# Antibody Fv variants against sulfide dehydrogenase

The target is sulfide dehydrogenase from Candidatus Pelagibacterales, possibly a single domain of it.

Target sequence, whose residues carry no prefix: MKKNNFFYSLIVISILSFIPVKADQKFDLGKDLFLNKGNCAMCHMLADAQSSGMIGPNLNELRPDKMIIENVVKNGIGVMPAFEGMLSSEEIEAVAHYVSIAANN

Starting Fv, numbered sequentially along the heavy (H:) and light (L:) chains: VH: QVQLVQSGAEVKKPGSSVKVSCKASGGNFNSHVFHWVRQAPGQGLEYLGYIMPVPNIANYNEKFKGRVTITADKSTSTAYMELSSLRSEDTAVYYCARGRDNDDIYPLAYWGQGTMVTVSS VL: DVVMTQSPLSLPVTLGQPASISCRSSQSLLDLFGQIKLYWFQQRPGQSPRRLIYKASNRDSGVPDRFSGSGSGTDFTLKISRVEAEDVGVYYCMQGLKVPFTFGQGTKLEIK

Folding the sequences together gives this model.
Amino acid sequence: MKKNNFFYSLIVISILSFIPVKADQKFDLGKDLFLNKGNCAMCHMLADAQSSGMIGPNLNELRPDKMIIENVVKNGIGVMPAFEGMLSSEEIEAVAHYVSIAANN
Amino acid sequence: QVQLVQSGAEVKKPGSSVKVSCKASGGNFNSHVFHWVRQAPGQGLEYLGYIMPVPNIANYNEKFKGRVTITADKSTSTAYMELSSLRSEDTAVYYCARGRDNDDIYPLAYWGQGTMVTVSS
Amino acid sequence: DVVMTQSPLSLPVTLGQPASISCRSSQSLLDLFGQIKLYWFQQRPGQSPRRLIYKASNRDSGVPDRFSGSGSGTDFTLKISRVEAEDVGVYYCMQGLKVPFTFGQGTKLEIK
């Protein structure tokens, strides 16, 4: 009985120790795209990115869903340009992943 | 008070180019979107495109892509529209316009006085 | 491109009487965030356009309260409750949802 509970505790601790370090390379890619290739920070406030752009909405206030972000980044809306053709589908999904998480922090 | 002052009227020959300027005052040039719209004599309004001076993004009506170039000079707070390969059909008044703060909600709030461009041989 | 259709194209009105201008879009102007990207402009003779109404129903600062906008989806209306001499000009609706932004053909309002 003691050894079985001890083995469960060790497994849980070991799993938790490794998962956070490497789990979200898409978040890191999305943040890099937000700051650099996508240049989203120039138009949008987002606290995690320390951005202060005001042409578009404050993303911490808007708190958009990932699927809405993907659609708007791909197709554009109003003066927000479409990024299809400038960013790949994988890059669009990465920036949407980042924004959907960061806007809700 | 926002003011958009455009360059003077121009007479051009077919096949040439024209570059119209739009000098902005009474606001932060870097924080806004500048739009270009034209109106042929007796006709309606036709959108050409826009520029965000920061981050230097321009977007065009596909009808004019390849002939229109929209640029901005942050140091002089001036937006430009250049139209090449001019035809008689390009005879129009060319307007610049600026949105308010949060331009995605409030586009085309302030208008320049217009620049007449006449294309004739 | 989004097609914007105005009616009527010519609108003679007696001073002091109401006027109504219709605008229809080829697709919904409601964006994914619930904003209606429909705008109204006035162009008096010999002048630059002036925005009157943003987001279908909101008057810009300095626009008289006799002007009102309404509608949703694809059908929109600009109303002038009592036409004054200074209201003579051409009125345009515009969609701001997709580039290129597109205008209706214009409605010329005249005093008869």

All structures and outcomes here are computed predictions, and none has been measured at the bench.

## Trial 1: asparagine in place of H:Ser31, isoleucine in place of H:Val33

With asparagine at H:31 and isoleucine at H:33, the modelled interface improves, and both enter the running best. H:Asn31 only grazes Ile55, as the serine does, while H:Ile33 keeps the valine's packing against Ile55 and Val79. Elsewhere H:Ile105 settles onto Val79, and L:Leu97 loses its packing on Ile77. The extra carbon at H:33 may fill this hydrophobic patch better, but neither mutation is tested alone.

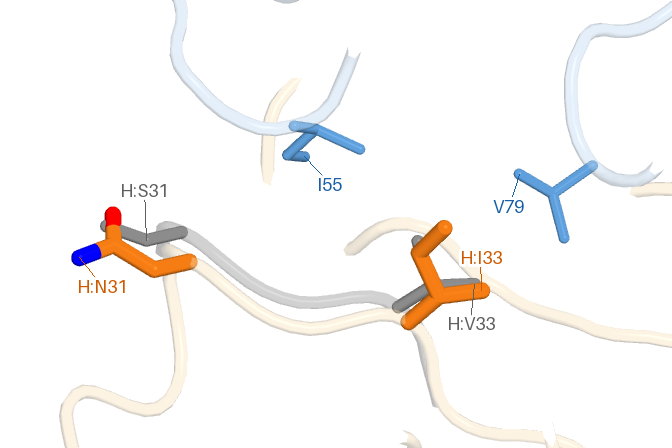
H:Ile33 and H:Asn31 near Ile55 and Val79, with old side chains gray, new ones orange and target residues blue. Throughout, dashed lines are the polar contacts of just the one model drawn; the text goes by what most predictions agree on, which may be fewer bonds.

## Trial 2: tyrosine in place of H:Ile33 and H:Met52

Tyrosines go in at H:33 and H:52, and the modelled interface deteriorates sharply. No reliable pose emerges, so there are no new contacts to read. Two aromatic rings may be too bulky for the space beside Ile55 and Val79, and both are discarded.

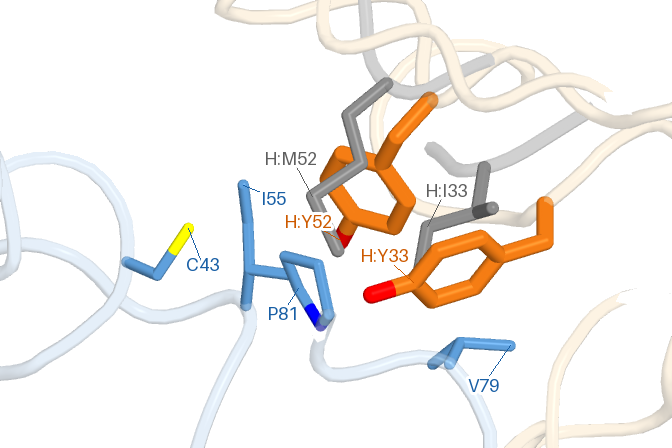
Tyrosines at H:33 and H:52, with target residues Cys43, Ile55, Val79 and Pro81.

## Trial 3: arginine in place of L:Leu32, valine in place of L:Phe101

Arginine at L:32 with valine at L:101 brings a large deterioration, and neither is kept. The Fv adopts a different pose. Where the leucine rests on Ile68 and Asn71, the arginine merely brushes Leu62, and the valine holds none of the phenylalanine's contacts with Gly78 and Val79. The added charge, the missing ring or both could be responsible.

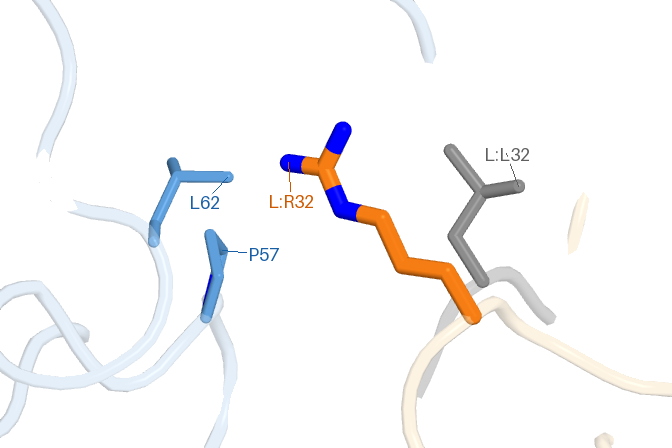
Arginine in place of L:Leu32 near Pro57 and Leu62, with the old binder laid onto the new pose.

## Trial 4: proline in place of L:Leu32

Proline alone at L:32 improves the modelled interface and is carried forward. The leucine's packing on the helical residues Ile68 and Asn71 gives way to light contact with these, Val72 and Ile77, while neighbouring L:Phe33 gains Pro64. A compact, rigid residue may help CDR-L1 seat that phenylalanine.

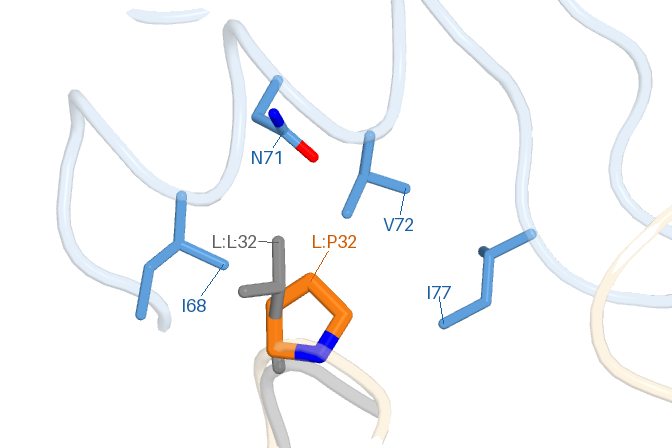
Proline in place of L:Leu32, facing Ile68, Asn71, Val72 and Ile77.

## Trial 5: asparagine in place of H:Asp104

Asparagine at H:104 leaves the modelled interface essentially unchanged, so the running best stands. The aspartate in CDR-H3 has no lasting contact with the target, and the amide only skims Met54 and Ile55. Removing this charge seems to matter little by itself.

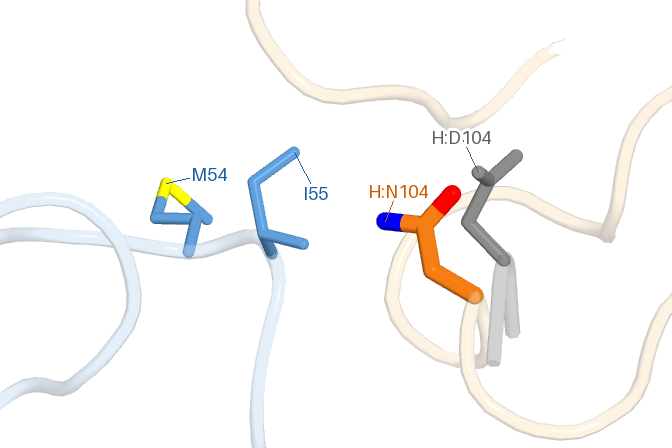
Asparagine in place of H:Asp104, beside Met54 and Ile55.

## Trial 6: leucine in place of H:Val54, asparagine in place of H:Asp104

When leucine at H:54 accompanies asparagine at H:104, the modelled interface improves, and the running best takes both. The valine hardly reaches Met42 and Ile55, whereas the longer leucine packs against Met42. Next door, H:Pro55 trades Cys43 for Ile55. Since the asparagine is neutral alone and remains peripheral, the leucine is the likelier source of the gain, though the two may cooperate.

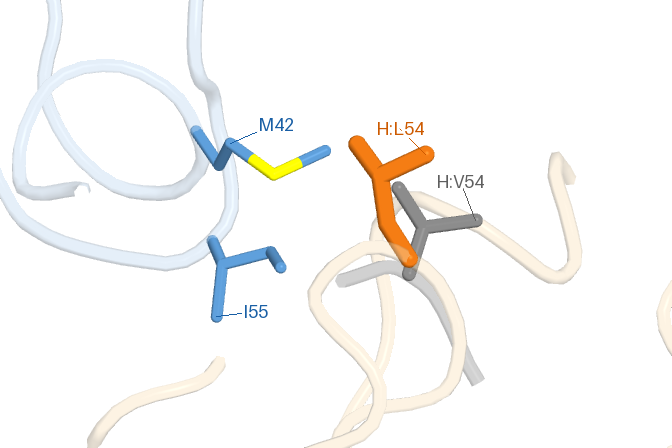
Leucine in place of H:Val54, with Met42 and Ile55.

## Trial 7: threonine in place of L:Ile36

Threonine at L:36 makes no appreciable difference and is not adopted. Neither side chain engages the target steadily, which probably explains why a more polar residue is tolerated.

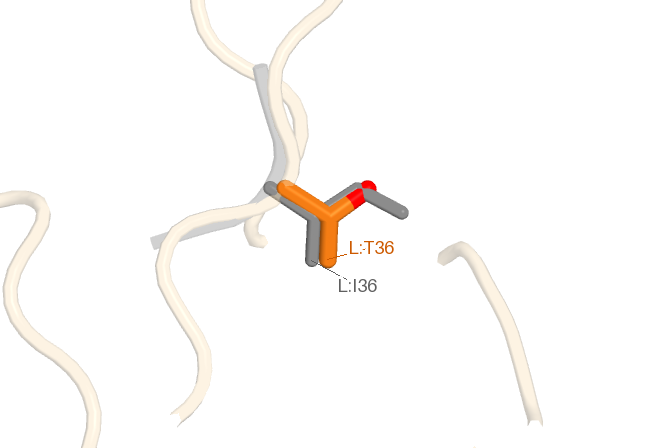
Threonine in place of L:Ile36, with no target residue near enough to draw.

## Trial 8: aspartate in place of H:Asn59 and L:Pro32

With aspartates at H:59 and L:32, the modelled interface deteriorates, and both are dropped. H:59 loses its faint contact with Pro81. L:Asp32 stays against Val72 and adds a hydrogen bond to Asn71. That bond may not repay the cost of desolvating a carboxylate or losing the proline's rigidity, but the heavy-chain mutation could also contribute.

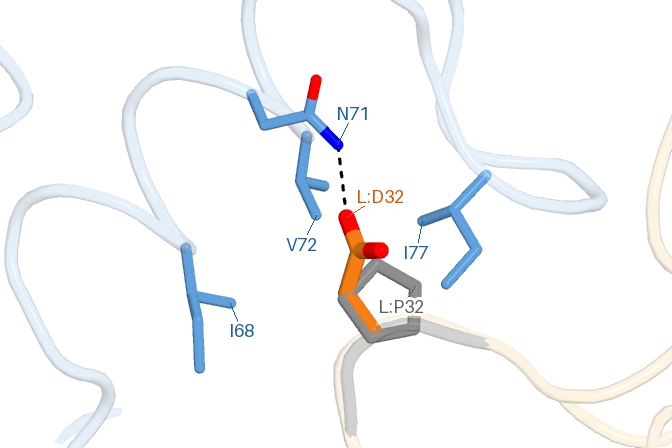
Aspartate in place of L:Pro32, among Ile68, Asn71, Val72 and Ile77.

## Trial 9: tyrosine in place of H:Pro55, glycine in place of L:Asp31

Tyrosine at H:55 and glycine at L:31 make the modelled interface deteriorate badly, leaving the running best as it is. The tyrosine retains the proline's contacts with Met42 and Ile55, adds Cys43 and hydrogen-bonds to the Met42 backbone. The glycine keeps only a trace of the aspartate's contact with Ile77, and L:Phe33 leaves that residue as L:Pro32 and L:Leu97 move onto it. A more flexible CDR-L1 is a plausible cause, although the pairing leaves this open.

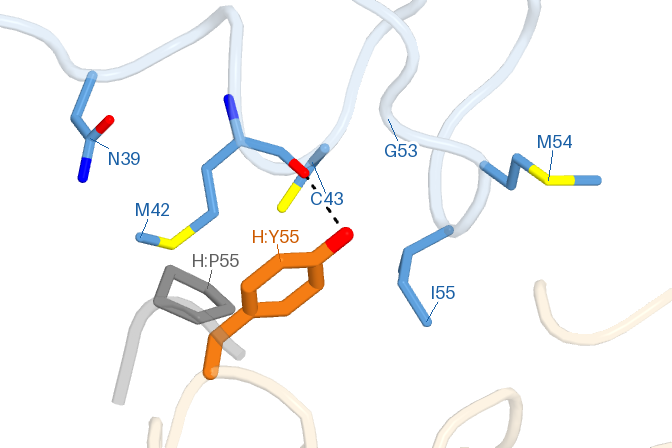
Tyrosine in place of H:Pro55, with target residues including Met42, Cys43 and Ile55.

## Trial 10: leucine in place of H:Asn104, tryptophan in place of L:Phe33

The modelled interface holds level with leucine at H:104 and tryptophan at L:33, and neither is retained. The leucine turns a glancing contact with Ile55 into packing, while H:Pro55 withdraws from it. The tryptophan covers Leu62, Pro64, Ile68 and Val72 like the phenylalanine but gives up Ile77, which L:Leu97 picks up. Gains and losses appear to cancel.

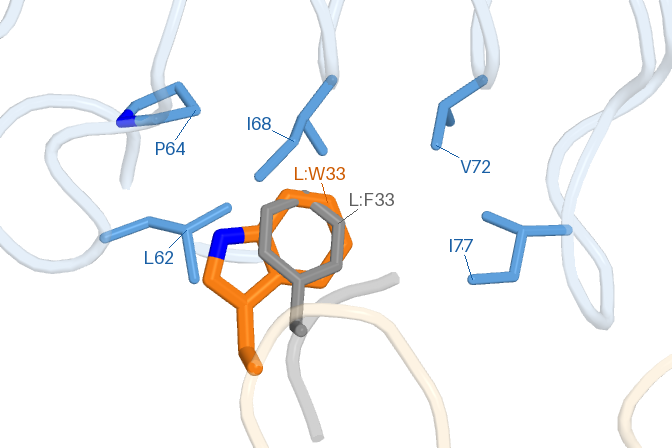
Tryptophan in place of L:Phe33, with Leu62, Pro64, Ile68, Val72 and Ile77.

## Trial 11: glycine in place of H:Tyr50, tyrosine in place of L:Pro32

Glycine at H:50 combined with tyrosine at L:32 causes a steep deterioration, and the pair is rejected. H:Tyr50 both lies against Val79 and hydrogen-bonds to its backbone, and glycine does neither. L:Tyr32 extends from Val72 onto Ile68 and Asn71, with a hydrogen bond to the latter, while H:Met52 and H:Pro55 lose Ile55. Removing the anchor on Val79 is the natural suspect, but it is not isolated here.

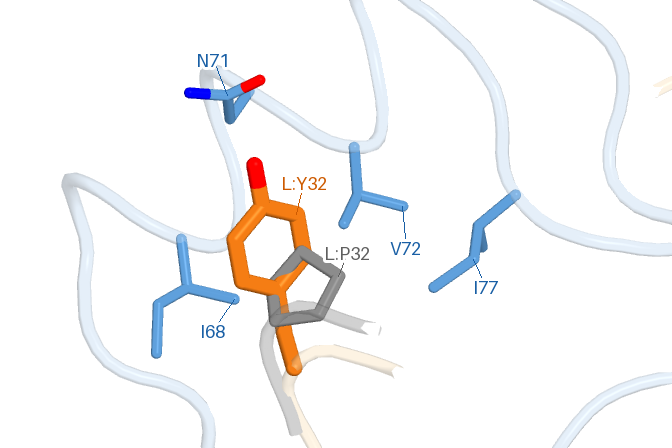
Tyrosine in place of L:Pro32, alongside Ile68, Asn71, Val72 and Ile77.

## Trial 12: leucine in place of L:Asp31

A single mutation to leucine at L:31 makes the modelled interface deteriorate severely, so the aspartate stays. Both side chains pack against Ile77, where leucine would seem the better chemical match. L:Phe33 loses Ile77 and L:Pro32 gains Ile68, but such small shifts hardly explain the outcome. The carboxylate may help hold CDR-L1 in shape.

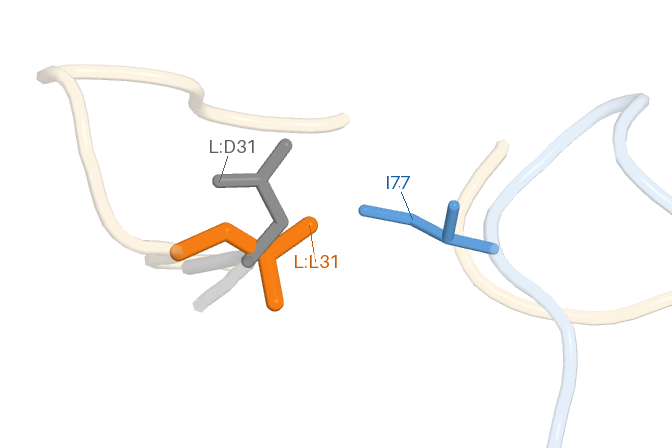
Leucine in place of L:Asp31, next to Ile77.

## Trial 13: tyrosine in place of L:Asp31, leucine in place of L:Phe33

Tyrosine goes in at L:31 and leucine at L:33, and the modelled interface deteriorates greatly. The tyrosine keeps Ile77 and adds Val72. The smaller leucine holds Leu62 and Ile68 but surrenders Pro64, Val72 and Ile77. Reduced coverage of this hydrophobic surface and loss of the aspartate may both count, and neither mutation goes forward.

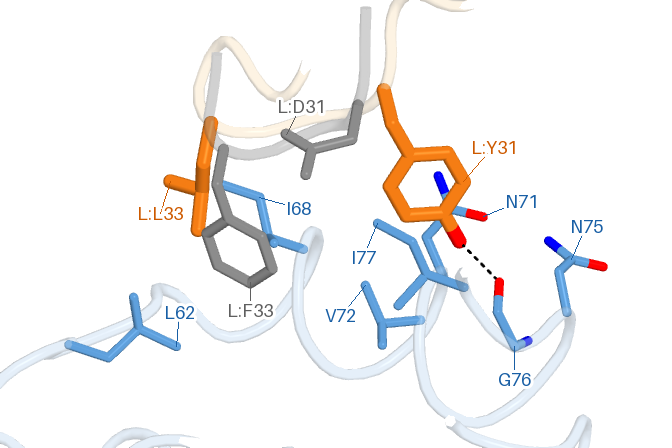
Leucine at L:33 and tyrosine at L:31, with target residues including Leu62, Ile68, Val72 and Ile77.

## Trial 14: asparagine in place of H:Leu54, valine in place of H:Ile105

Asparagine at H:54 and valine at H:105 leave the modelled interface about the same, and the running best is unchanged. Packing on Met42 fades to a light touch, and the shorter valine leaves Val79 and just reaches Pro57. New contacts of H:Asn31 with Met54 and H:Pro55 with Cys43 may compensate. Whatever H:Leu54 adds in trial 6, it is dispensable in this combination.

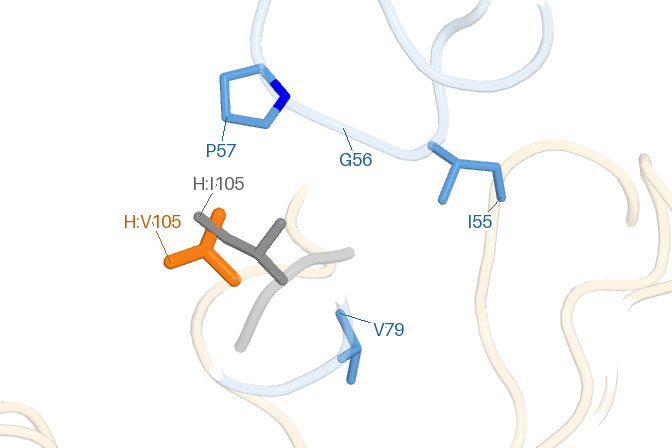
Valine in place of H:Ile105, with Ile55, Gly56, Pro57 and Val79.

## Trial 15: tyrosine in place of L:Asp31

With tyrosine at L:31 as the only mutation, the modelled interface deteriorates sharply, and the variant is set aside. The ring takes over the aspartate's contact with Ile77, while L:Phe33 loses Ile77 and H:Met52 loses Ile55. This mutation could therefore account for trial 13 without the leucine. As in trial 12, packing on Ile77 seems no substitute for a small, charged side chain.

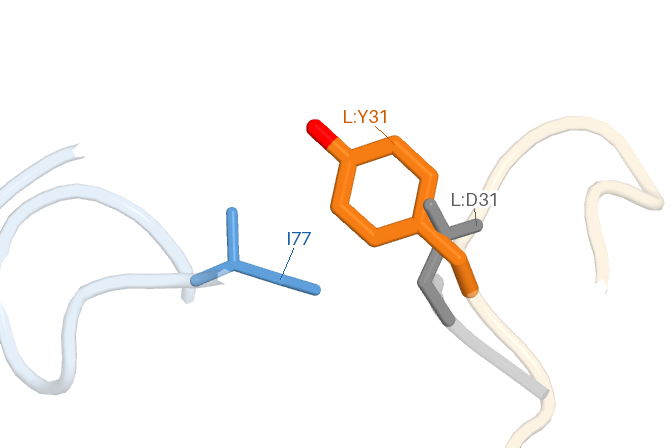
Tyrosine in place of L:Asp31, next to Ile77.

## Trial 16: tryptophan in place of L:Phe33, tyrosine in place of L:Leu97

Tryptophan at L:33 and tyrosine at L:97 produce no clear change and are not kept. The tryptophan holds Leu62, Ile68 and Val72 but loses Pro64 and Ile77. L:Tyr97 and L:Lys37 now lie against Ile77, perhaps making up the difference. The hydrogen bond from L:97 to Gly78 survives, as suits an interaction between backbones.

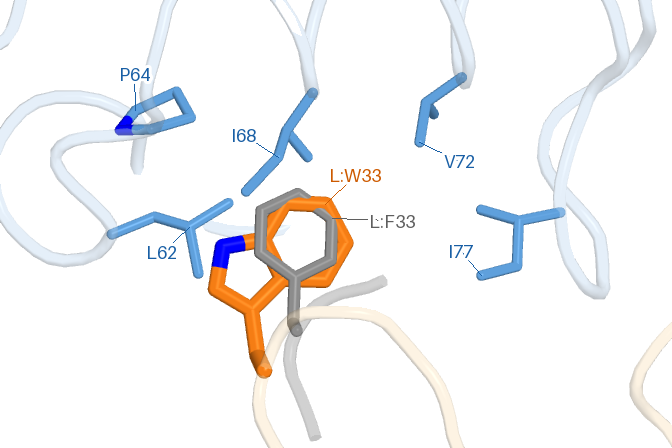
Tryptophan in place of L:Phe33, shown with Leu62, Pro64, Ile68, Val72 and Ile77.

## The overall best and what the target wants

The overall best is the design from trial 6: VH: QVQLVQSGAEVKKPGSSVKVSCKASGGNFNNHIFHWVRQAPGQGLEYLGYIMPLPNIANYNEKFKGRVTITADKSTSTAYMELSSLRSEDTAVYYCARGRDNDNIYPLAYWGQGTMVTVSS VL: DVVMTQSPLSLPVTLGQPASISCRSSQSLLDPFGQIKLYWFQQRPGQSPRRLIYKASNRDSGVPDRFSGSGSGTDFTLKISRVEAEDVGVYYCMQGLKVPFTFGQGTKLEIK

It differs from the start at H:Asn31, H:Ile33, H:Leu54, H:Asn104 and L:Pro32. Its modelled interface is greatly improved and confidently predicted.

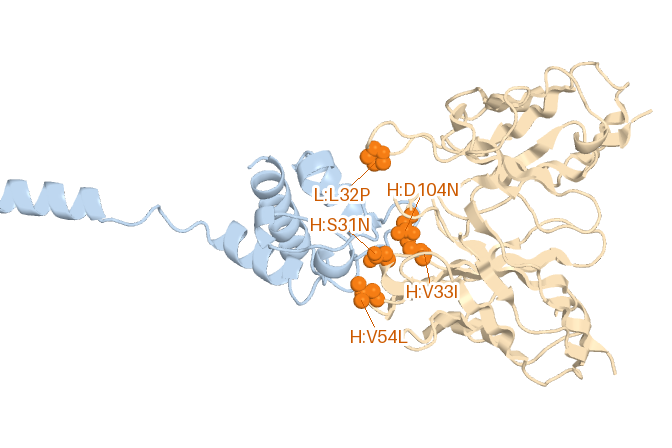
The final complex, with the target pale blue, the binder pale orange and side chains that differ from the start as orange spheres.

The predictions favor mostly hydrophobic packing, located by hydrogen bonds to the target's backbone at Gly78 and Val79. H:Tyr50 and the backbone of L:Leu97 supply those bonds, and H:Ile33, H:Tyr50, H:Ile105 and L:Phe101 surround Val79. Moderate-sized nonpolar side chains at H:33, H:52, H:54 and H:55 suit Met42 and Ile55. In CDR-L1, the favored arrangement is aspartate at L:31, proline at L:32 and an aromatic ring at L:33 over Leu62, Ile68 and Val72. There appears to be latitude at L:36 and H:104 and, in the combinations tried, at H:54, H:105 and L:97.

The clearest thing to avoid is replacing L:Asp31, since every variant lacking it is predicted to be far worse. Paired mutations also argue, less directly, against removing the rings of H:Tyr50 or L:Phe101, placing tyrosines at both H:33 and H:52, or putting a charged or bulky residue at L:32. The predictions favor preserving these anchors over trading them for extra contacts or hydrogen bonds elsewhere.